Our target is a TfoX N-terminal domain-containing protein from Bradyrhizobium.

Target sequence: MAWTKSPQSLIDLFDKSVPSGANISRRKMFGYPAAFANGNLFIGLHQNDFVMRLSEKDRARFTTEFGERTFEPMKGRPMREYVRLPEELLADADKRAFWINLSLQYAEAIAPNATSAKKKQPPRSMKRSRA

Starting minibinder: HQLYTEAAYLIWKVQFMLQKGGLSKKEKKEVAKNLKRLEKLVKRMGNKELKARVKENIKIMKKRFKKMQ

Structure prediction before any mutation:
Amino acid sequence: MAWTKSPQSLIDLFDKSVPSGANISRRKMFGYPAAFANGNLFIGLHQNDFVMRLSEKDRARFTTEFGERTFEPMKGRPMREYVRLPEELLADADKRAFWINLSLQYAEAIAPNATSAKKKQPPRSMKRSRA
Amino acid sequence: HQLYTEAAYLIWKVQFMLQKGGLSKKEKKEVAKNLKRLEKLVKRMGNKELKARVKENIKIMKKRFKKMQ
């Protein structure tokens, strides 16, 4: 299947659903809207799907409540950290916001890329390669 | 169609890997391999606007990857 633009209604819904915050940014990913917290992707669109990243614990809760909805953009290759929002969440702003907030909290708990090296080494090894 | 499907998969996979707190040497090699494959796929894309957006996304991902090394 060729690349398919998301329906405009889903794009509009996504725009309404992105939380406000100084640490939140948006950009296109593969031509689809996506939102990031501290540089970490937490929600985005892909074709007809509204996808959301969740912790392992919150994914288990999600699956219990809504069934198996793992995002699988390529057959046989599921993206285990991402779920597709069911129509119930697309239609219910309060429930959708609850789940997106859990996704946001997860993304905020991941260290920013600028500090991804928790125990940053002195730069001696890079400097000492002056042969 | 498999071109776009594989490219979508690789974008999601690399974006996820770049969001980990740190990458092992093996994971860094996997990210580099996936980025190179994505660059090959994007060259074959016919839609000029999508191709340009994917190229920009690759550039951003490569910049983030460089910061993690």

Every structure here is predicted, and every outcome is computed from those structures rather than measured.

## Variant 1: R64→L

We begin in the binder's third helix, where R64 hydrogen-bonds to the backbone of target G39. R64→L leaves predicted binding essentially unchanged. Leucine loses that bond and only grazes target R27, so the bond seems dispensable. The starting design remains our template, the best design so far, on which the next edit is made.

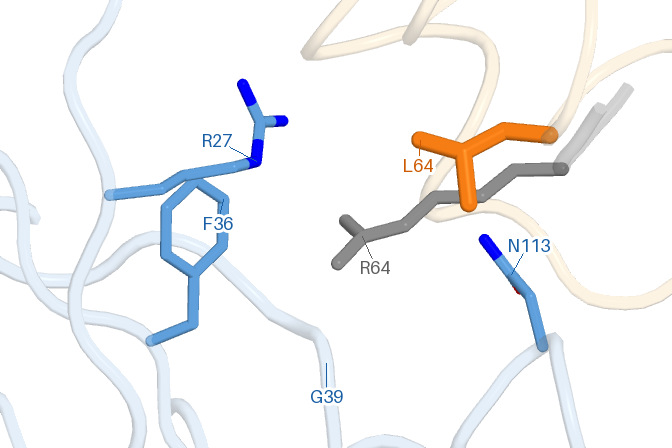
R64→L near target R27 and G39, with the old side chain gray, the new one orange and target residues blue. Here and below, any dashes link polar atoms that lie close in one sampled model; some don't hold up in repeat predictions, and the text doesn't count them.

## Variant 2: Y9→M

In the binder's first helix, Y9 rests against target P73, M74, R77 and M79. The Y9→M variant is predicted to be a worse binder than the template. It cannot be placed reliably on the target, but perhaps this loop prefers a broad ring to a flexible chain.

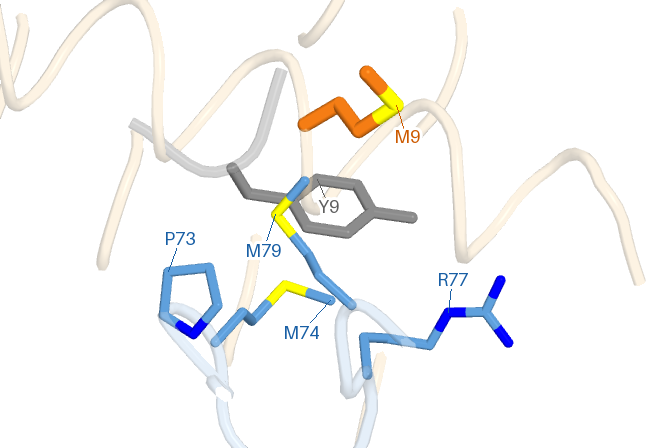
Y9→M beside target P73, M74, R77 and M79.

## Variant 3: W12→M

A turn along, binder W12 nestles among target M29, L41, V51, F71, M79 and Y82. The binder bearing W12→M is expected to stick less well than the template. No trustworthy pose emerges; methionine may be too slender to fill this hydrophobic pocket.

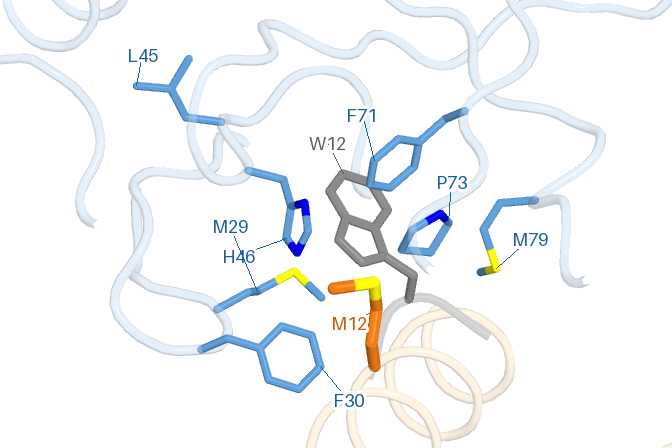
W12→M with target M29, F71 and M79.

## Variant 4: M68→R

Near the binder's C-terminus, M68 just brushes target N113. Predicted binding under M68→R is preserved. Arginine finds no lasting partner, which suggests this position contributes little, and we keep the template.

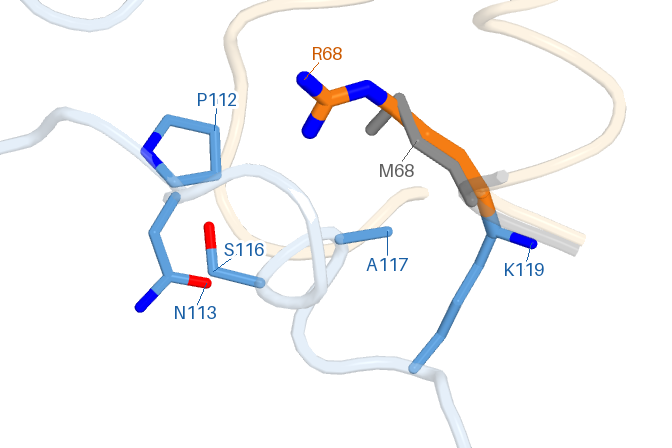
M68→R near target P112 and N113.

## Variant 5: K13→E

Back in the first helix, binder K13 leans on target M79. K13→E weakens predicted binding. The new contacts are too uncertain to read. A negative charge might be unwelcome near the target loop that carries both M79 and the acidic E81.

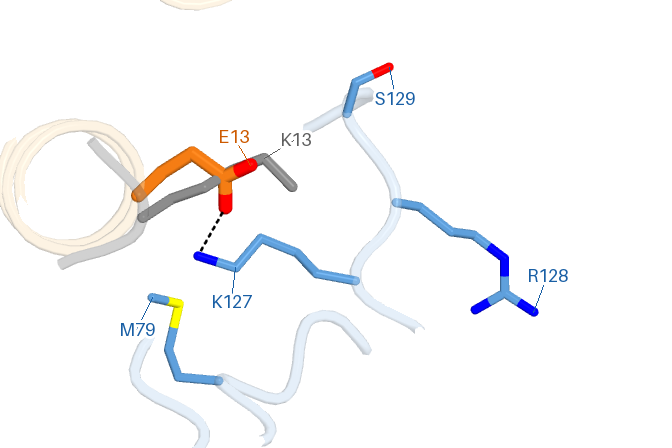
K13→E with target M79, K127 and R128.

## Variant 6: R64→H

We return to binder R64 and its bond to the backbone of target G39. The R64→H variant is modelled as about as good a binder as the template, which stays. Histidine makes no persistent contact, again suggesting that the bond adds little.

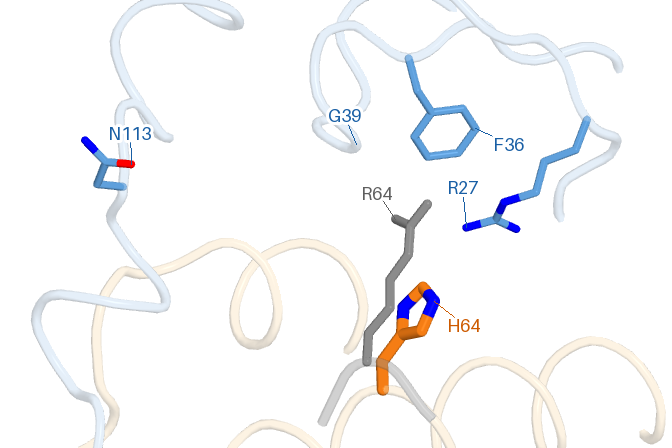
R64→H near target R27, F36 and G39.

## Variant 7: A8→Y

Binder A8, in the first helix, sets its methyl group against target F30. With A8→Y, the binder is predicted to stick worse than the template. We have no dependable structure to inspect, but a tyrosine ring probably cannot fit where the helix runs so close to the target.

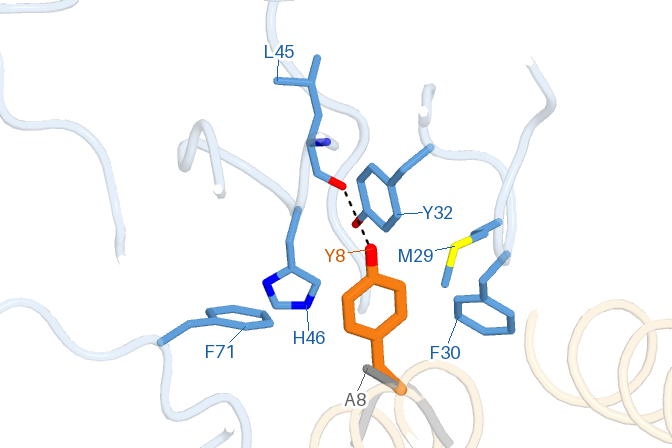
A8→Y among target M29, F30 and H46.

## Variant 8: A8→G

Now the same alanine loses the methyl group that meets target F30. Predicted binding under A8→G is greatly improved, and this becomes the template.

Glycine itself only skims target F30 and H46. Binder W12, however, now lies against target H46 and hydrogen-bonds to it. Target M79 trades binder W12 for F16, while target R53 loses its contact with F16 and its bond to binder Q19. Glycine usually costs helix stability, but here the extra room plausibly lets W12 seat better.

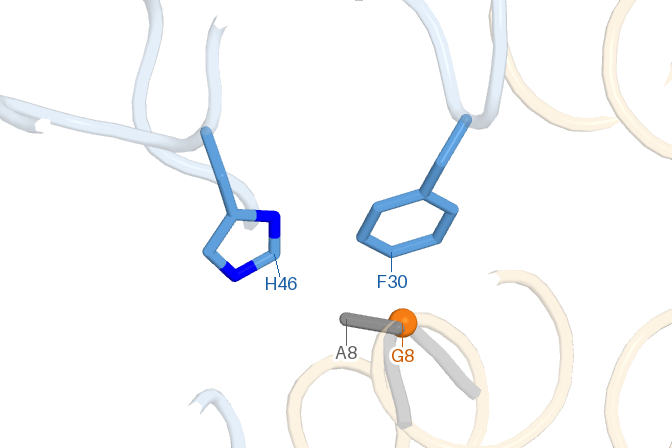
A8→G beside target F30 and H46.

## Variant 9: F16→L

Further along the first helix, binder F16 touches target M79, E81 and Y82. F16→L leaves computed binding about the same and is not kept. Leucine reaches those residues plus target R53, so an aromatic ring appears unnecessary here.

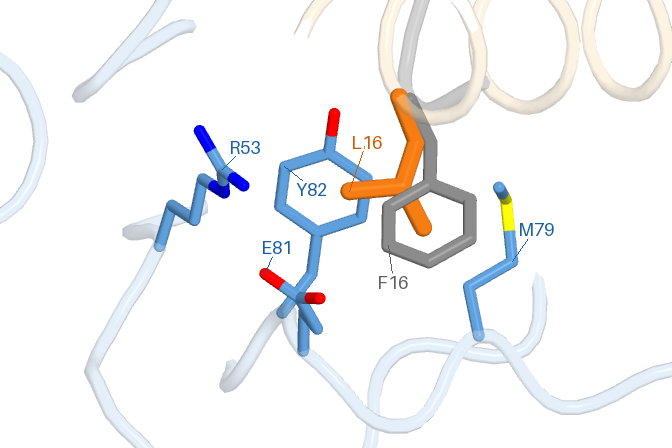
F16→L with target R53, M79, E81 and Y82.

## Variant 10: Y4→I

Early in the first helix, binder Y4 lies against target M1, A2, W3 and F30. The Y4→I variant is predicted to be a far worse binder than the template. Isoleucine retains all but M1, and binder K13 parts from target M79. These modest changes hardly explain so large a drop, though a branched side chain may substitute poorly for a flat ring against the target's aromatics.

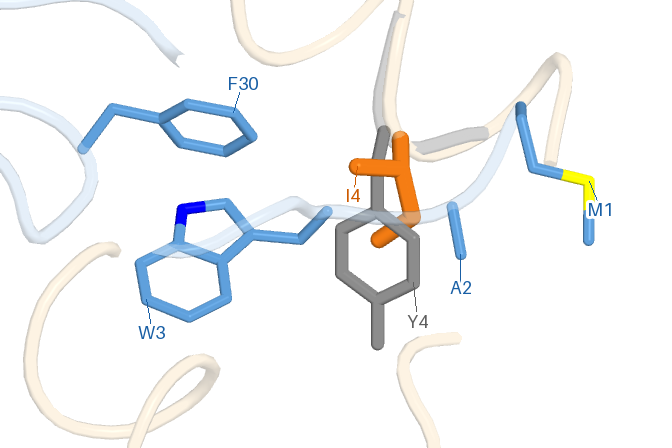
Y4→I beside target M1, A2, W3 and F30.

## Variant 11: F16→S

Next, serine replaces binder F16, the ring against target M79, E81 and Y82. The binder bearing F16→S is expected to stick better than the template, and we carry the edit forward.

The pose shifts. S16 hydrogen-bonds to target R53 and Y82, and binder K20 reaches target N38 and N40. A small polar residue may suit this polar pocket rim, although the repositioning could matter as much as the bonds.

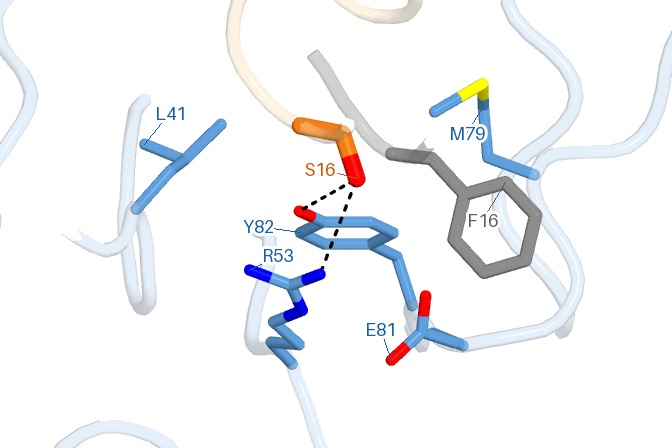
F16→S with target R53, E81 and Y82.

## Variant 12: N57→Q

In the third helix, binder N57 touches target M29 and hydrogen-bonds to the backbone of target F30. Modelled binding under N57→Q is preserved, and the template stands. Glutamine makes the same contacts, so the site apparently accepts an amide of either length.

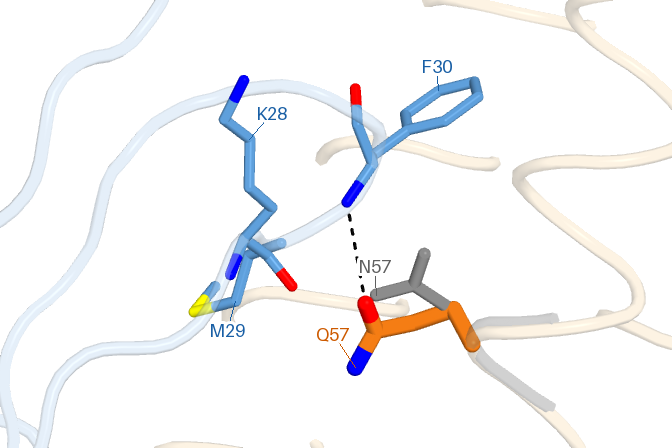
N57→Q alongside target K28, M29 and F30.

## Variant 13: Y4→K

In the current template, binder Y4 rests on target F30. Y4→K sharply weakens predicted binding. Lysine leaves F30 and scarcely reaches target M1 and W3, while the binder's third helix loses contacts with target W3 and M29. Taken with isoleucine, this suggests the position needs tyrosine's aromatic face.

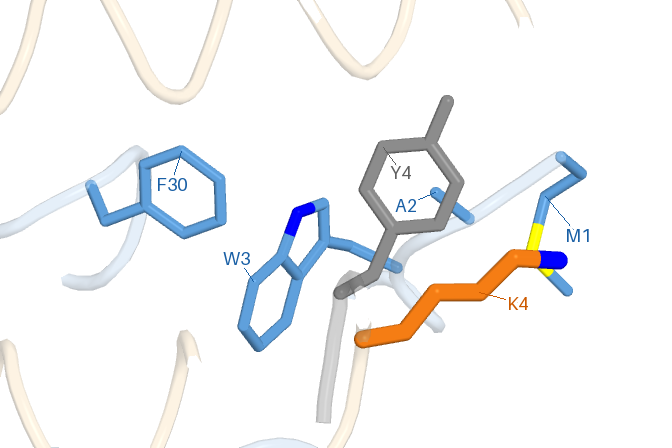
Y4→K near target M1, W3 and F30.

## Variant 14: R53→N

The binder has its own R53, in the third helix, lying against target W3, F30 and G31. The R53→N variant is predicted to be a better binder than the template and takes its place.

The pose shifts again, and N53 hydrogen-bonds to the backbone of target K28, F30 and G31. Binder Y4 regains target W3, while binder S16 gives up its bond to target Y82 and its backbone bond to target R53. The short amide likely matches the exposed backbone well, and removing a positive charge near target K28 may also help.

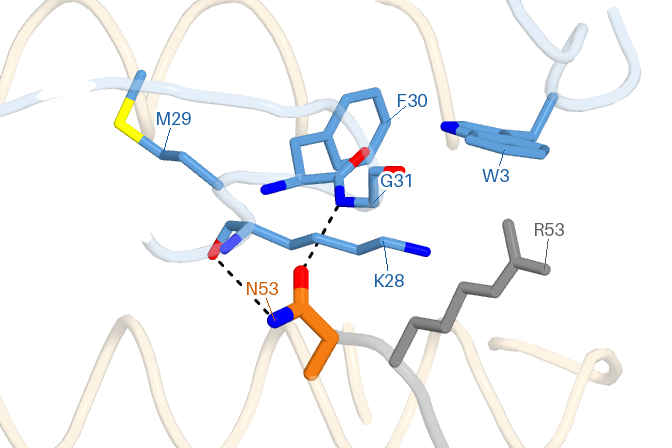
Binder R53→N with target W3, K28, F30 and G31.

## Variant 15: A7→L

Binder A7, in the first helix, also touches target F30. Bearing A7→L, the binder is expected to stick about as well as the template, so alanine stays. Leucine holds the same contact while binder L50 loses its own with F30, perhaps an even trade.

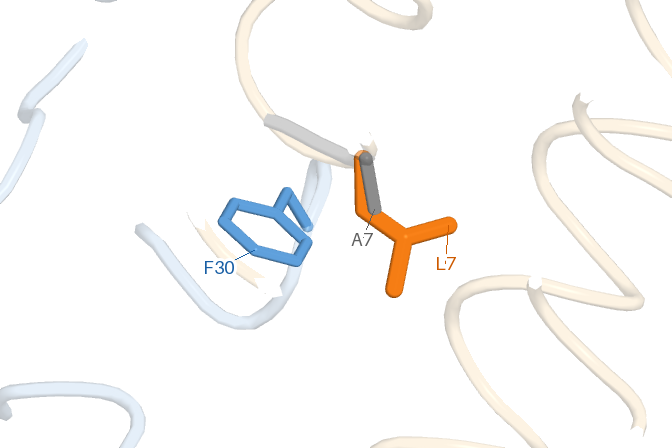
A7→L beside target F30.

## Variant 16: K13→N

We revisit binder K13, still against target M79. Computed binding under K13→N is preserved, and we retain lysine. Asparagine touches M79 too. A positive charge thus seems optional, and glutamate's trouble, on an earlier template, may have been its negative one.

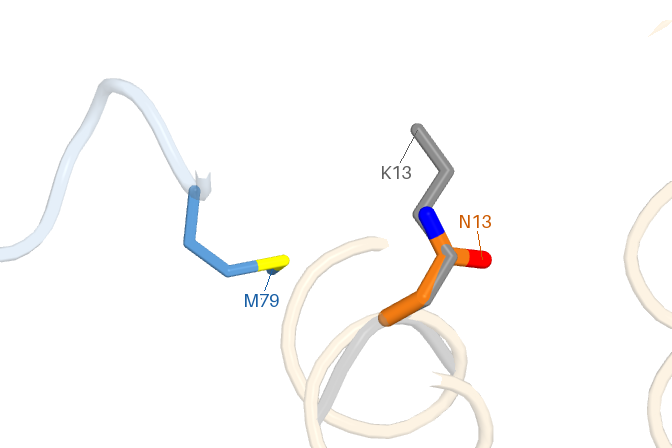
K13→N beside target M79.

## Variant 17: W12→Y

Binder W12 now fills its hydrophobic pocket and hydrogen-bonds to target H46. W12→Y leaves predicted binding roughly unchanged, so tryptophan remains. Tyrosine loses the H46 bond but meets the same pocket residues, and binder S16 bonds to target Y82 again. Recalling methionine, we might infer that aromatic bulk matters more than the H46 bond.

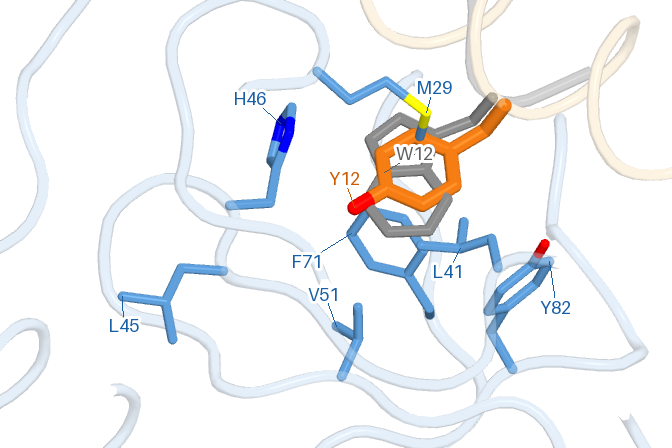
W12→Y among target M29, L41, H46, V51, F71 and Y82.

## Variant 18: Y9→W

Binder Y9 still covers target P73, M74, R77 and M79. The Y9→W variant is modelled as a binder on a par with the template, and is not adopted. Tryptophan keeps all but M79, consistent with a loop that accepts either broad ring more readily than methionine.

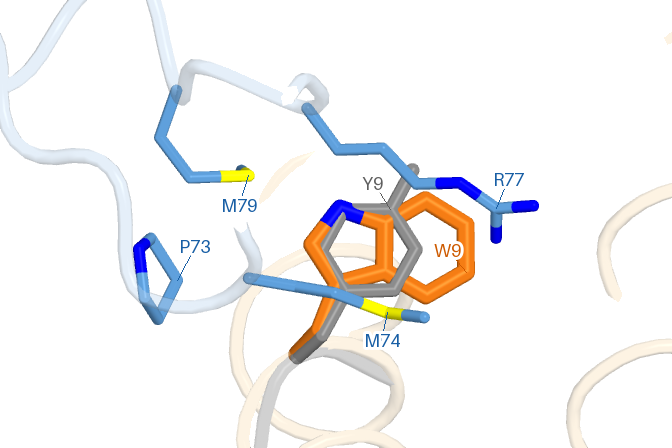
Y9→W with target P73, M74, R77 and M79.

## Variant 19: R64→K

Binder R64 now hydrogen-bonds to target N40 as well as the G39 backbone. The binder bearing R64→K is predicted to stick about as well as the template, which we keep. Lysine makes only glancing contact there, while binder Q19 gains contacts with target R53 and Y82. As with leucine and histidine, arginine's bonds look expendable.

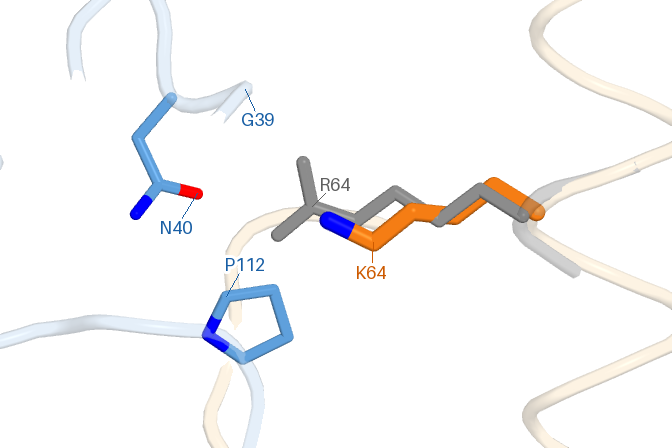
R64→K near target G39 and N40.

## What this target wants

The best design in the series carries A8→G + F16→S + R53→N. It has a confidently modelled interface and is predicted to bind far better than the start.

Final sequence: HQLYTEAGYLIWKVQSMLQKGGLSKKEKKEVAKNLKRLEKLVKRMGNKELKANVKENIKIMKKRFKKMQ

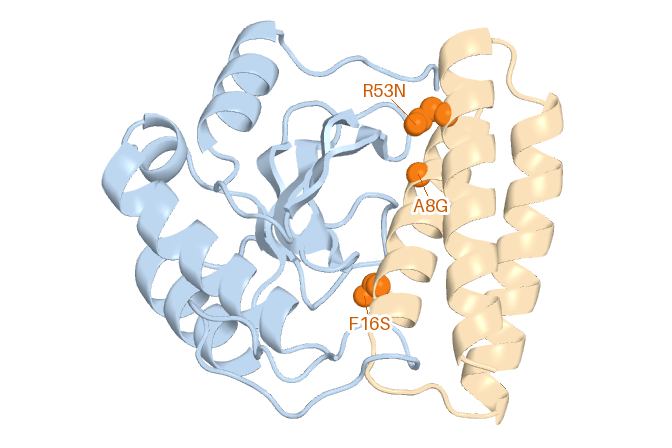
The whole final complex, with the target pale blue, the binder pale orange and side chains that differ from the start as orange spheres.

The predictions favor an aromatic face on the binder's first helix: tyrosine at position 4 against target W3 and F30, tyrosine or tryptophan at 9 against the target loop around P73 and M74, and tryptophan or tyrosine at 12 in the pocket lined by target M29, L41, V51, F71 and Y82. Around those rings they favor small residues, with glycine at 8 and serine at 16.

On the binder's third helix, they favor neutral amides facing the target backbone from K28 to G31: asparagine at 53, with either asparagine or glutamine at 57. Binder positions 7, 64 and 68 tolerate the edits tried, and 13 accepts lysine or asparagine.

Above all, the predictions argue against losing the ring at binder position 4. They also disfavor methionine at 9 or 12, bulk at 8 and glutamate at 13.